Interviewer: One arginine on a target helix meets three of the nanobody's side chains at once. The target is a Sel1 repeat-containing protein from Bradyrhizobium.

Its sequence is: MPLCSGIPLAERGNAAAQSYLGFLFETGRGVPQDIVEASKWLNLSTAAAPPPVREARVRIRDAVTTKMTRGEIAQARLRALEWAPSREH

The starting nanobody, numbered sequentially and not by an antibody scheme, is: QVQLVESGGGLVQPGGSLRLSCAASGFTFSDFHMTWVRQAPGKGPEWIADIEGNRANFRDDSTKGRFTISRDNAKNTLYLQMTSLKPEDTALYYCTAMEPGPGYHLSDKFYRGPGTQVTVSS

Predicted structure:
Amino acid sequence: MPLCSGIPLAERGNAAAQSYLGFLFETGRGVPQDIVEASKWLNLSTAAAPPPVREARVRIRDAVTTKMTRGEIAQARLRALEWAPSREH
Amino acid sequence: QVQLVESGGGLVQPGGSLRLSCAASGFTFSDFHMTWVRQAPGKGPEWIADIEGNRANFRDDSTKGRFTISRDNAKNTLYLQMTSLKPEDTALYYCTAMEPGPGYHLSDKFYRGPGTQVTVSS
């Protein structure tokens, strides 16, 4: 249930849903583990986060970054830059 | 002002070789993490290799055996030597530069160039 409701919200740009989707990809819960995709969603979440929560989201993203190669980090940032929200909002 | 400018792409036959260059300015080149990335039509970006000091890292063994990454800090230039090129290597190739550190800052600097086209076709 959370996987189904969280993914469409993340694709529409919801910052909290994007952070949760990042967690799912980091841990491989409900989706195959993919650290690059996790980092992509965490980058998007920090960019969309309102100021009160942004720094907490950045810390989560940065913790994931410590487990990545430089190439993986670059790939995740590029994926985030190419991403656009779905038009269903 | 940060600039990254790639060159050396072109049309080449399968089995051929190309040397790509990425000329950098506007930052302390030796301190930044440099990578090569490619993007084929209809696909997402795919990192190929990065270099940290003298240490090269490759996404997978198939490119490692055919590609060599290097940097010349005196000329502020990153290189990708490609050999044994295949049609599936056809893509836009570009470099990225990323501010050093683990990325704890909200304003981490990340730059990409416009890229150079590599087309491998008979």
């Amino acid at each position: 249930m959370p996987l189904c409701s969280g993914i469409p919200l993340a694709e529409r740009g919801n910052a909290a849903a994007q952070s949760y989707l990042g967690f799912l990809f980091e841990t491989g819960r409900g989706v195959p583990q993919d650290i690059v995709e996790a980092s992509k969603w965490l980058n998007l979440s920090t960019a969309a986060a309102p100021p009160p929560v942004r720094e907490a989201r950045v810390r989560i993203r940065d913790a994931v970054t410590t487990k990545m190669t430089r190439g993986e980090i670059a790939q995740a940032r590029l994926r985030a830059l190419e991403w656009a929200p779905s038009r269903e909002h | 002002q940060v600039q990254l400018v790639e060159s050396g792409g072109g049309l080449v036959q399968p089995g051929g070789s190309l040397r790509l260059s990425c000329a950098a300015s506007g930052f302390t080149f030796s301190d930044f993490h440099m990578t090569w990335v490619r993007q084929a039509p209809g696909k997402g970006p795919e990192w190929i290799a990065d270099i940290e000091g003298n240490r090269a890292n490759f996404r997978d063994d198939s490119t490692k055996g055919r590609f060599t990454i290097s940097r010349d800090n005196a000329k502020n230039t990153l290189y990708l030597q490609m050999t044994s090129l295949k049609p599936e290597d056809t893509a836009l190739y570009y470099c990225t530069a990323m501010e050093p550190g683990p990325g704890y800052h909200l304003s981490d600097k990340f730059y990409r160039g416009p890229g150079t086209q590599v087309t491998v076709s008979s």

How do they meet?

Designer: Every structure and binding outcome here is computed, not measured. That arginine is the target's R70, contacted by the binder's H33, D50 and E52. The binder's framework lies along the target from G71 to E82, and CDR3 reaches from the target's R61 to L81. Each candidate is compared with the parent sequence, the best design so far.

Interviewer: The binder's M98, in CDR3, rests against the target's I73 and R77. What's the verdict on M to L at position 98?

Designer: Unfavourable, with weaker predicted binding, so methionine stays. No reliable bound structure emerges, leaving no contacts to explain the drop.

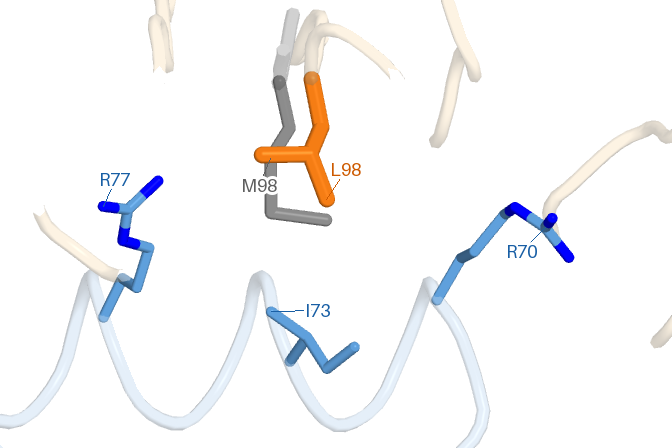
M to L at position 98, with the old side chain gray, the new one orange and the target's R70, I73 and R77 blue. In every panel, a dashed line is a polar contact in that particular model; some don't hold up in repeat predictions, and the text doesn't count them.

Interviewer: P100, also in CDR3, has no consistent target contact. Claim: P to L at position 100 makes a better binder. Agree or disagree?

Designer: Disagree; it's predicted to be about equal. The leucine only grazes the target's R70, perhaps too lightly to matter here, although the binder's R112 gains a salt bridge to the target's E82. The swap isn't kept.

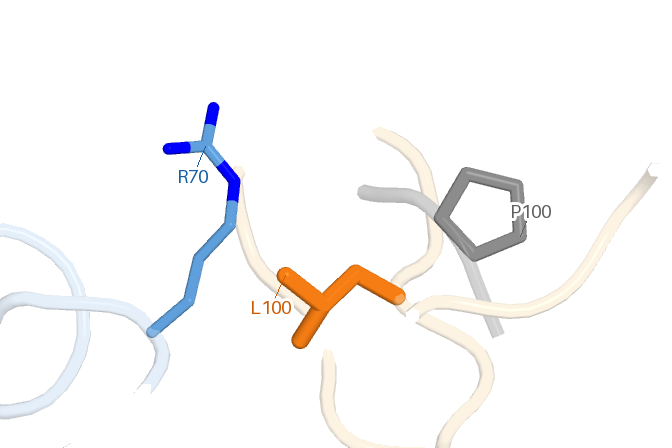
P to L at position 100, with the target's R70.

Interviewer: H33 in CDR1 lies against the target's R70 and hydrogen-bonds to it. Is it true that H to D at position 33 leaves binding unaffected?

Designer: No, predicted binding rises, and this becomes the parent sequence. D33 forms a salt bridge with R70, while the binder's E52 loses its own. Since one bridge replaces another, the benefit may come from fitting a smaller side chain beside the arginine.

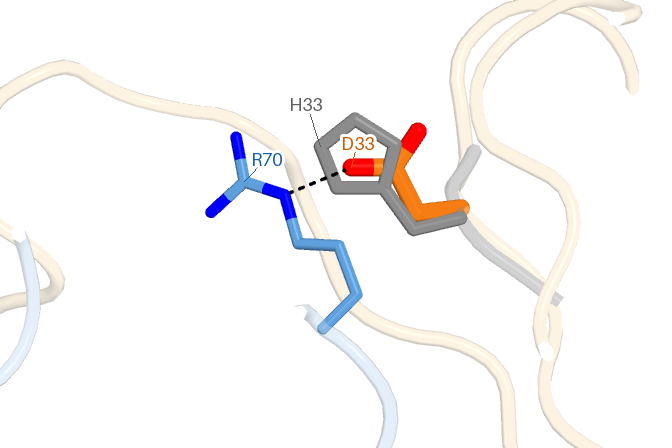
H to D at position 33, with the target's R70.

Interviewer: In CDR3, Y104 now brushes the target's D62 and R70, and L106 brushes its R54. How does Y to F at position 104, with L to F at position 106, compare with the parent sequence?

Designer: It matches it closely in predicted affinity, so neither swap is kept. F104 settles against the target's T66, and F106 against R70 and I73. The contacts don't explain why that packing brings no gain.

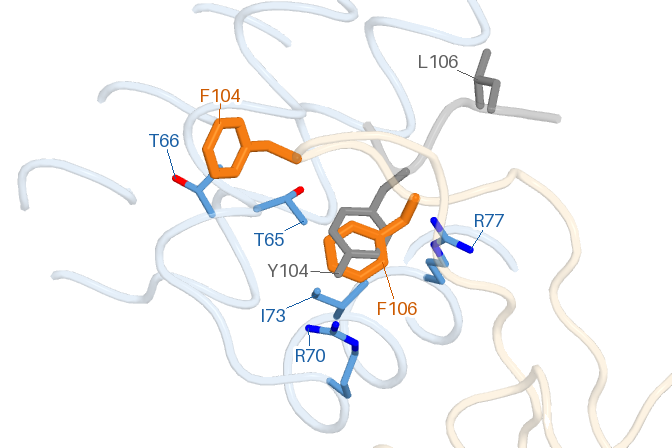
Y to F at position 104 and L to F at position 106, with the target's T66, R70 and I73, the old binder overlaid on the new pose.

Interviewer: T35 in CDR1 sits against the target's A74. Would T to R at position 35 make the binder better?

Designer: Probably not; it looks far worse in the prediction, with no dependable complex. A long, charged side chain probably lacks room against that helix. Threonine stays.

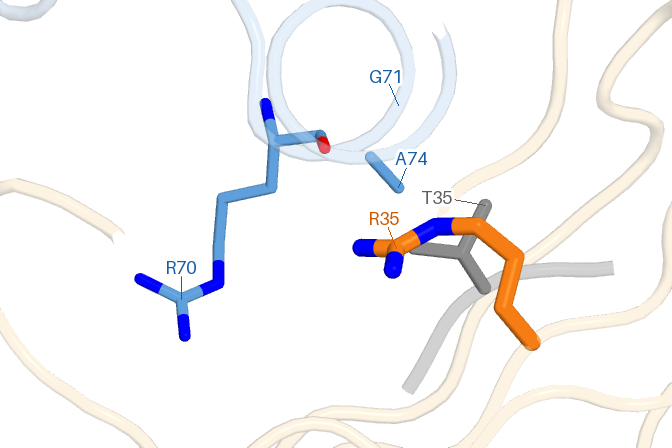
T to R at position 35, with the target's R70, G71 and A74.

Interviewer: The binder's D33 has its salt bridge and packing with the target's R70. Does D to E at position 33 improve affinity?

Designer: No, predicted affinity drops sharply, and the binder can't be placed with confidence. The charge is the same, so the extra methylene is the likely problem, suggesting a tight space. Aspartate stays.

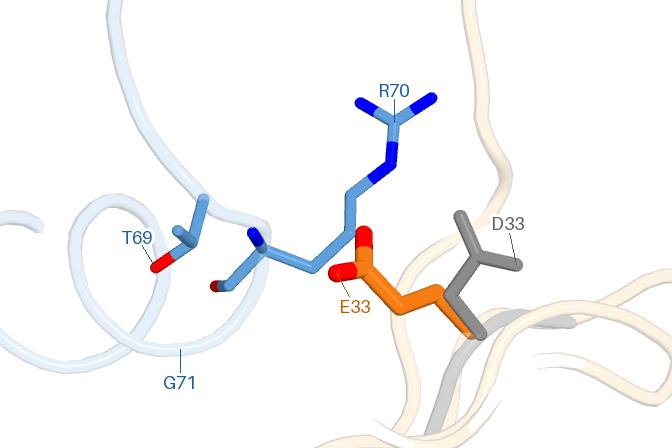
D to E at position 33, overlaid on the earlier pose, with the target's T69, R70 and G71.

Interviewer: E52 in CDR2 still leans on the target's R70. What's the verdict on E to R at position 52?

Designer: Neutral. Predicted binding is about unchanged, and glutamate stays. R52 lies against R70 despite their like charges, and the salt bridge shifts from the binder's D33 to its D50. CDR3 also gains contacts with the target's R61 and N43. These adjustments may offset the repulsion.

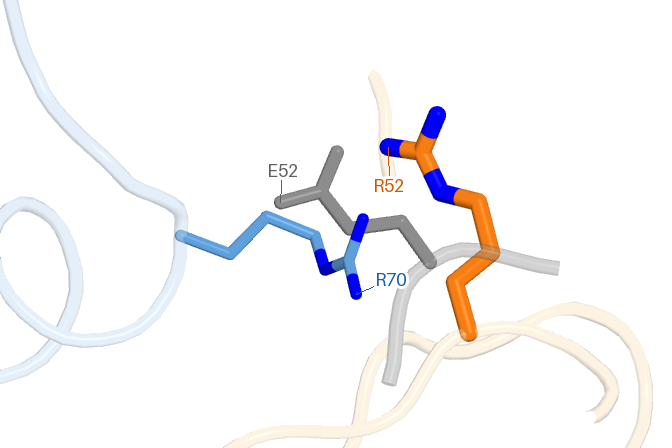
E to R at position 52, with the target's R70.

Interviewer: Claim: D to G at position 33, removing the side chain paired with the target's R70, makes a better binder. Agree or disagree?

Designer: Disagree; the prediction is about equal, so D33 remains. Glycine hardly reaches R70, but the binder's E52 recovers its salt bridge, and its T35 and L106 pick up the target's G71 and T65, respectively. Small size seems to matter more than charge here, when a neighbour can pair with the arginine.

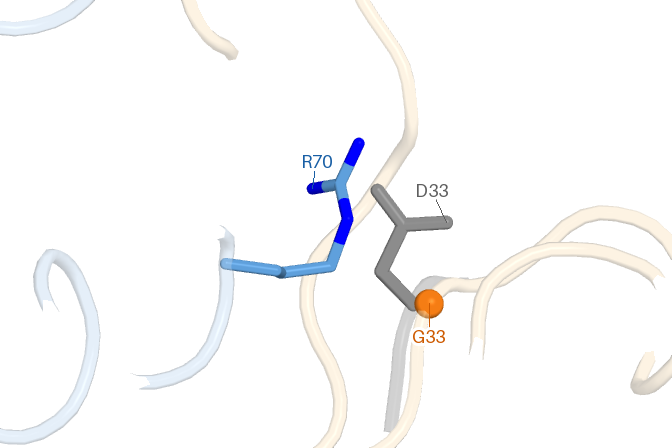
D to G at position 33, with the target's R70.

Interviewer: F110 in CDR3 nestles among the target's A74, R77, L78 and L81. Is it true that F to L at position 110 leaves binding unaffected?

Designer: No, predicted binding falls steeply, with no trustworthy bound arrangement. Leucine is hydrophobic too, but probably can't cover that patch as the broad ring does. Phenylalanine stays.

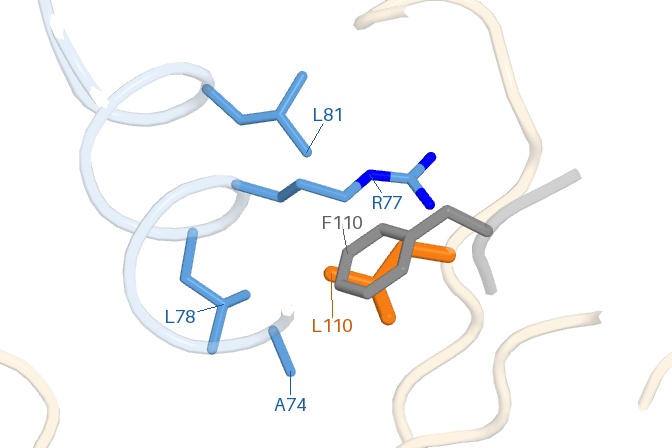
F to L at position 110, with the target's A74, R77, L78 and L81.

Interviewer: The binder's M98 now touches the target's I73 and A74, while L106 skims the target's R54. How does M to W at position 98, with L to Y at position 106, compare with the parent sequence?

Designer: It falls far short in predicted affinity and is dropped. No convincing complex forms. The added bulk may crowd the interface, but neither swap can be blamed alone.

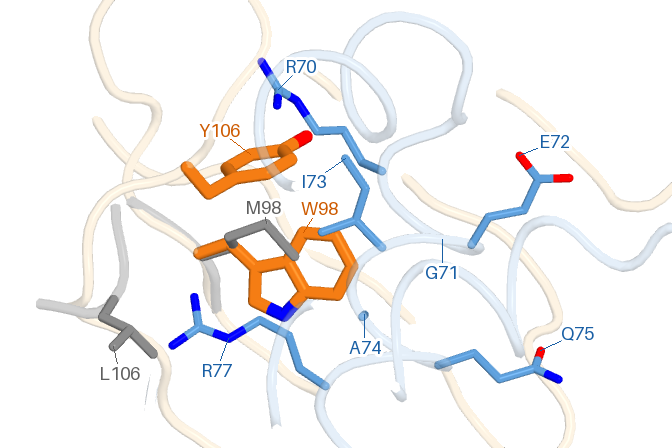
M to W at position 98 and L to Y at position 106, overlaid on the earlier pose, with target residues including I73, A74 and R77.

Interviewer: D108 in CDR3 has a backbone hydrogen bond with the target's R77, and F110 covers the patch from A74 to L81. Would D to W at position 108, with F to D at position 110, make the binder better?

Designer: Probably not; it's predicted to be much worse, without a reliable pose, and neither is kept. A charge facing the target's leucines is a plausible cause, though the tryptophan may contribute.

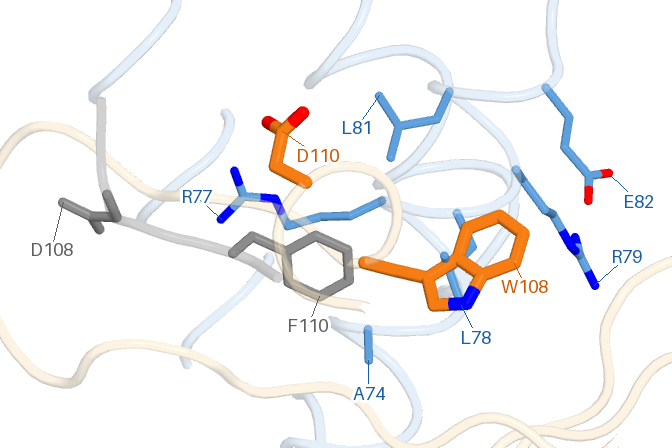
D to W at position 108 and F to D at position 110, overlaid on the earlier pose, with target residues including R77, L78 and L81.

Interviewer: Back to the binder's T35, against the target's A74. Does T to L at position 35 improve affinity?

Designer: No, computed affinity drops, so threonine stays. Leucine makes only glancing contact with the target's R70, G71 and A74. The binder's D33 and D50 lose their packing against R70, and its W47 loses the target's E72. The larger side chain may be nudging the surfaces apart.

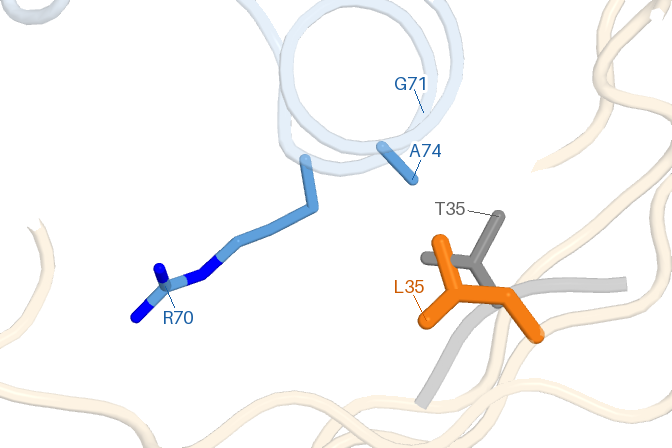
T to L at position 35, with the target's R70, G71 and A74.

Interviewer: With D33 in place, the binder's P100 just reaches the target's R70. Is it true that P to L at position 100 leaves binding unaffected in this setting?

Designer: No, predicted binding rises, and the swap joins the parent sequence. L100 now packs against R70, and the binder's E52 regains its salt bridge. The binder's Y104 meets the target's T66, and its H105 hydrogen-bonds to the target's D62. The same swap is neutral alongside H33, so the smaller aspartate may let the loop settle closer.

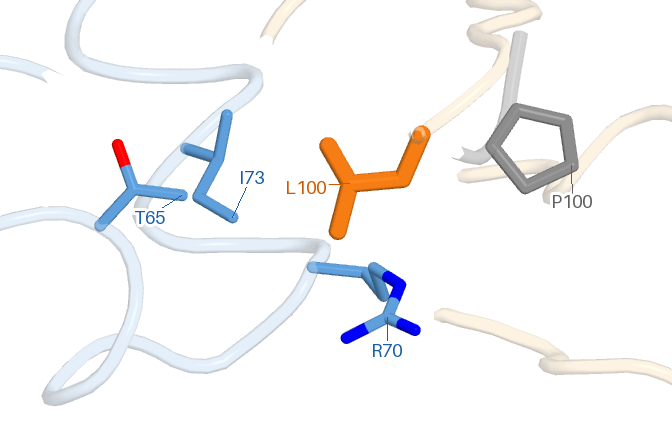
P to L at position 100, with the target's T65, R70 and I73.

Interviewer: N57 in CDR2 has no lasting target contact, and M98 touches the target's R70, I73 and A74. What's the verdict on N to R at position 57, with M to L at position 98?

Designer: Favourable: predicted binding improves, and both carry forward. R57 reaches the target's loop residue T69, L98 keeps I73 and A74, and the binder's L100 adds the target's T65. L98 alone is unfavourable in the starting design, so arginine may supply the gain, but the surroundings have changed and this candidate doesn't separate the swaps.

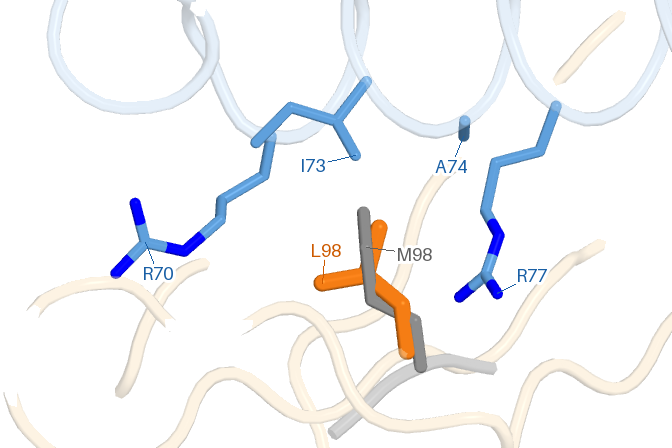
M to L at position 98, with the target's R70, I73, A74 and R77.

Interviewer: D50 in CDR2 lies against the target's R70 and G71 and hydrogen-bonds to their backbone. Claim: D to Y at position 50 makes a better binder. Agree or disagree?

Designer: Disagree; it's predicted to bind far worse. Tyrosine touches the target's T69, R70 and G71 without those hydrogen bonds, and the binder's R57 and L100 lose T69 and T65. A bulky ring apparently can't replace a compact backbone partner. Aspartate stays.

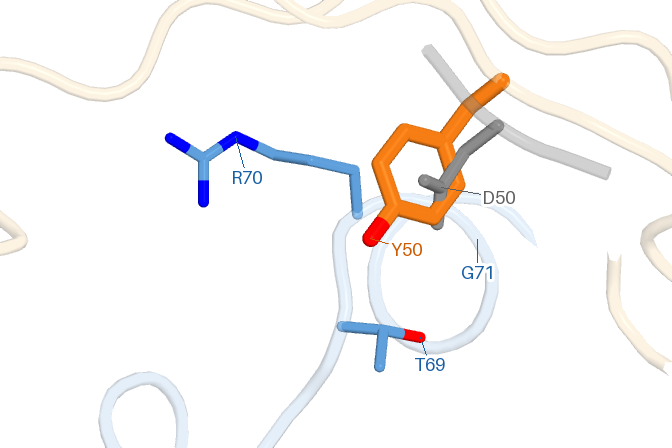
D to Y at position 50, with the target's T69, R70 and G71.

Interviewer: The binder's R57 rests on the target's T69. Is it true that R to Y at position 57 leaves binding unaffected?

Designer: No, predicted binding drops, so arginine stays. Tyrosine finds no stable contact, and the binder's D50, L98 and L100 each lose an interaction. Arginine's length and flexibility may give it a reach that asparagine and tyrosine lack.

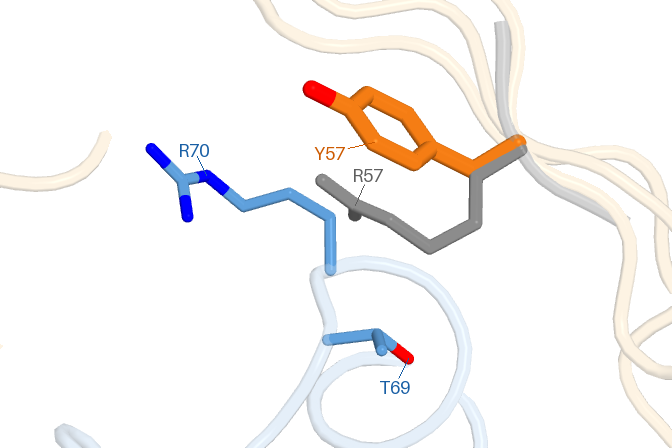
R to Y at position 57, with the target's T69 and R70.

Interviewer: H105 in CDR3 hydrogen-bonds to the target's D62. How does H to D at position 105 compare with the parent sequence?

Designer: It falls short in predicted affinity, and histidine stays. D105 scarcely meets D62, probably because the two acids repel. The binder's L106 trades the target's R61 and I73 for V58, and its L98 loses A74. A new salt bridge from the binder's D108 to the target's R77 doesn't appear to compensate.

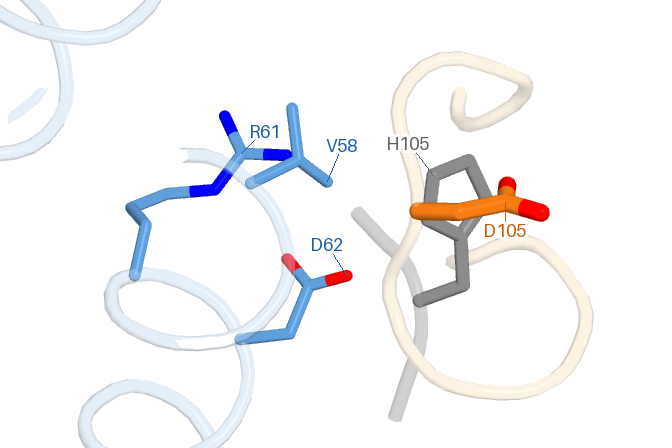
H to D at position 105, with the target's V58, R61 and D62.

Interviewer: The binder's F110 still covers the target's A74, R77, L78 and L81. Would F to I at position 110 make the binder better?

Designer: Probably not; the prediction is far worse, with no well-defined complex, so phenylalanine stays. As with leucine, hydrophobicity without the flat ring seems insufficient.

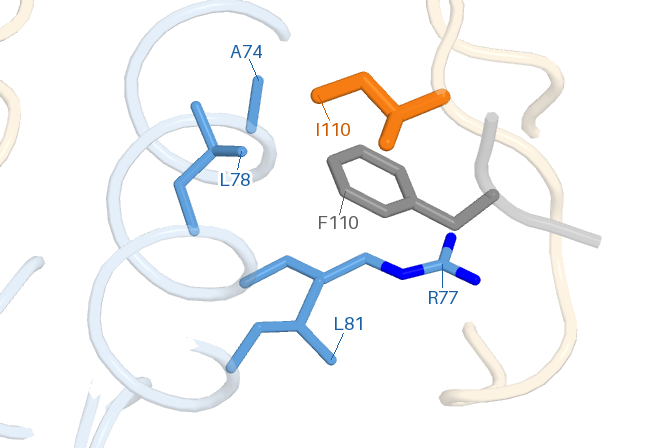
F to I at position 110, with the target's A74, R77, L78 and L81.

Interviewer: Which design comes out best overall?

Designer: The one carrying H to D at position 33, N to R at position 57, M to L at position 98 and P to L at position 100. It's predicted to bind far better than the start, with a confidently modelled interface.

Its sequence is: QVQLVESGGGLVQPGGSLRLSCAASGFTFSDFDMTWVRQAPGKGPEWIADIEGNRARFRDDSTKGRFTISRDNAKNTLYLQMTSLKPEDTALYYCTALELGPGYHLSDKFYRGPGTQVTVSS

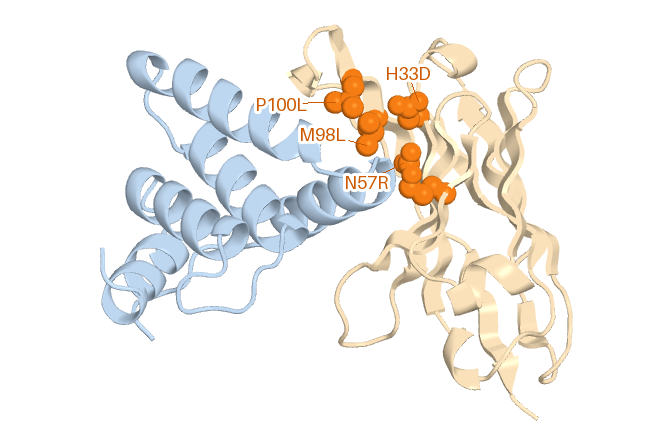
The whole final complex, with the target pale blue, the binder pale orange and side chains that differ from the start as orange spheres.

Interviewer: What does this target want from a binder?

Designer: Around the target's R70, the predictions favour a small binder residue at position 33, aspartate at 50 to hold the target's backbone, and an acid available for a salt bridge, though its position can vary. Leucine at 100 helps once D33 is present.

On the target's patch of A74, R77, L78 and L81, they favour phenylalanine at 110. The binder's V37, Q39, P45, W47 and Y94 line the same helix, but no swap tests them. Elsewhere, they favour arginine at 57 reaching the target's T69, accompanied by leucine at 98 against I73 and A74, and histidine at 105 to hydrogen-bond with the target's D62.

They disfavour extra bulk at binder positions 33, 35 and 50, tyrosine at 57, an acid facing the target's D62, and losing the ring at 110.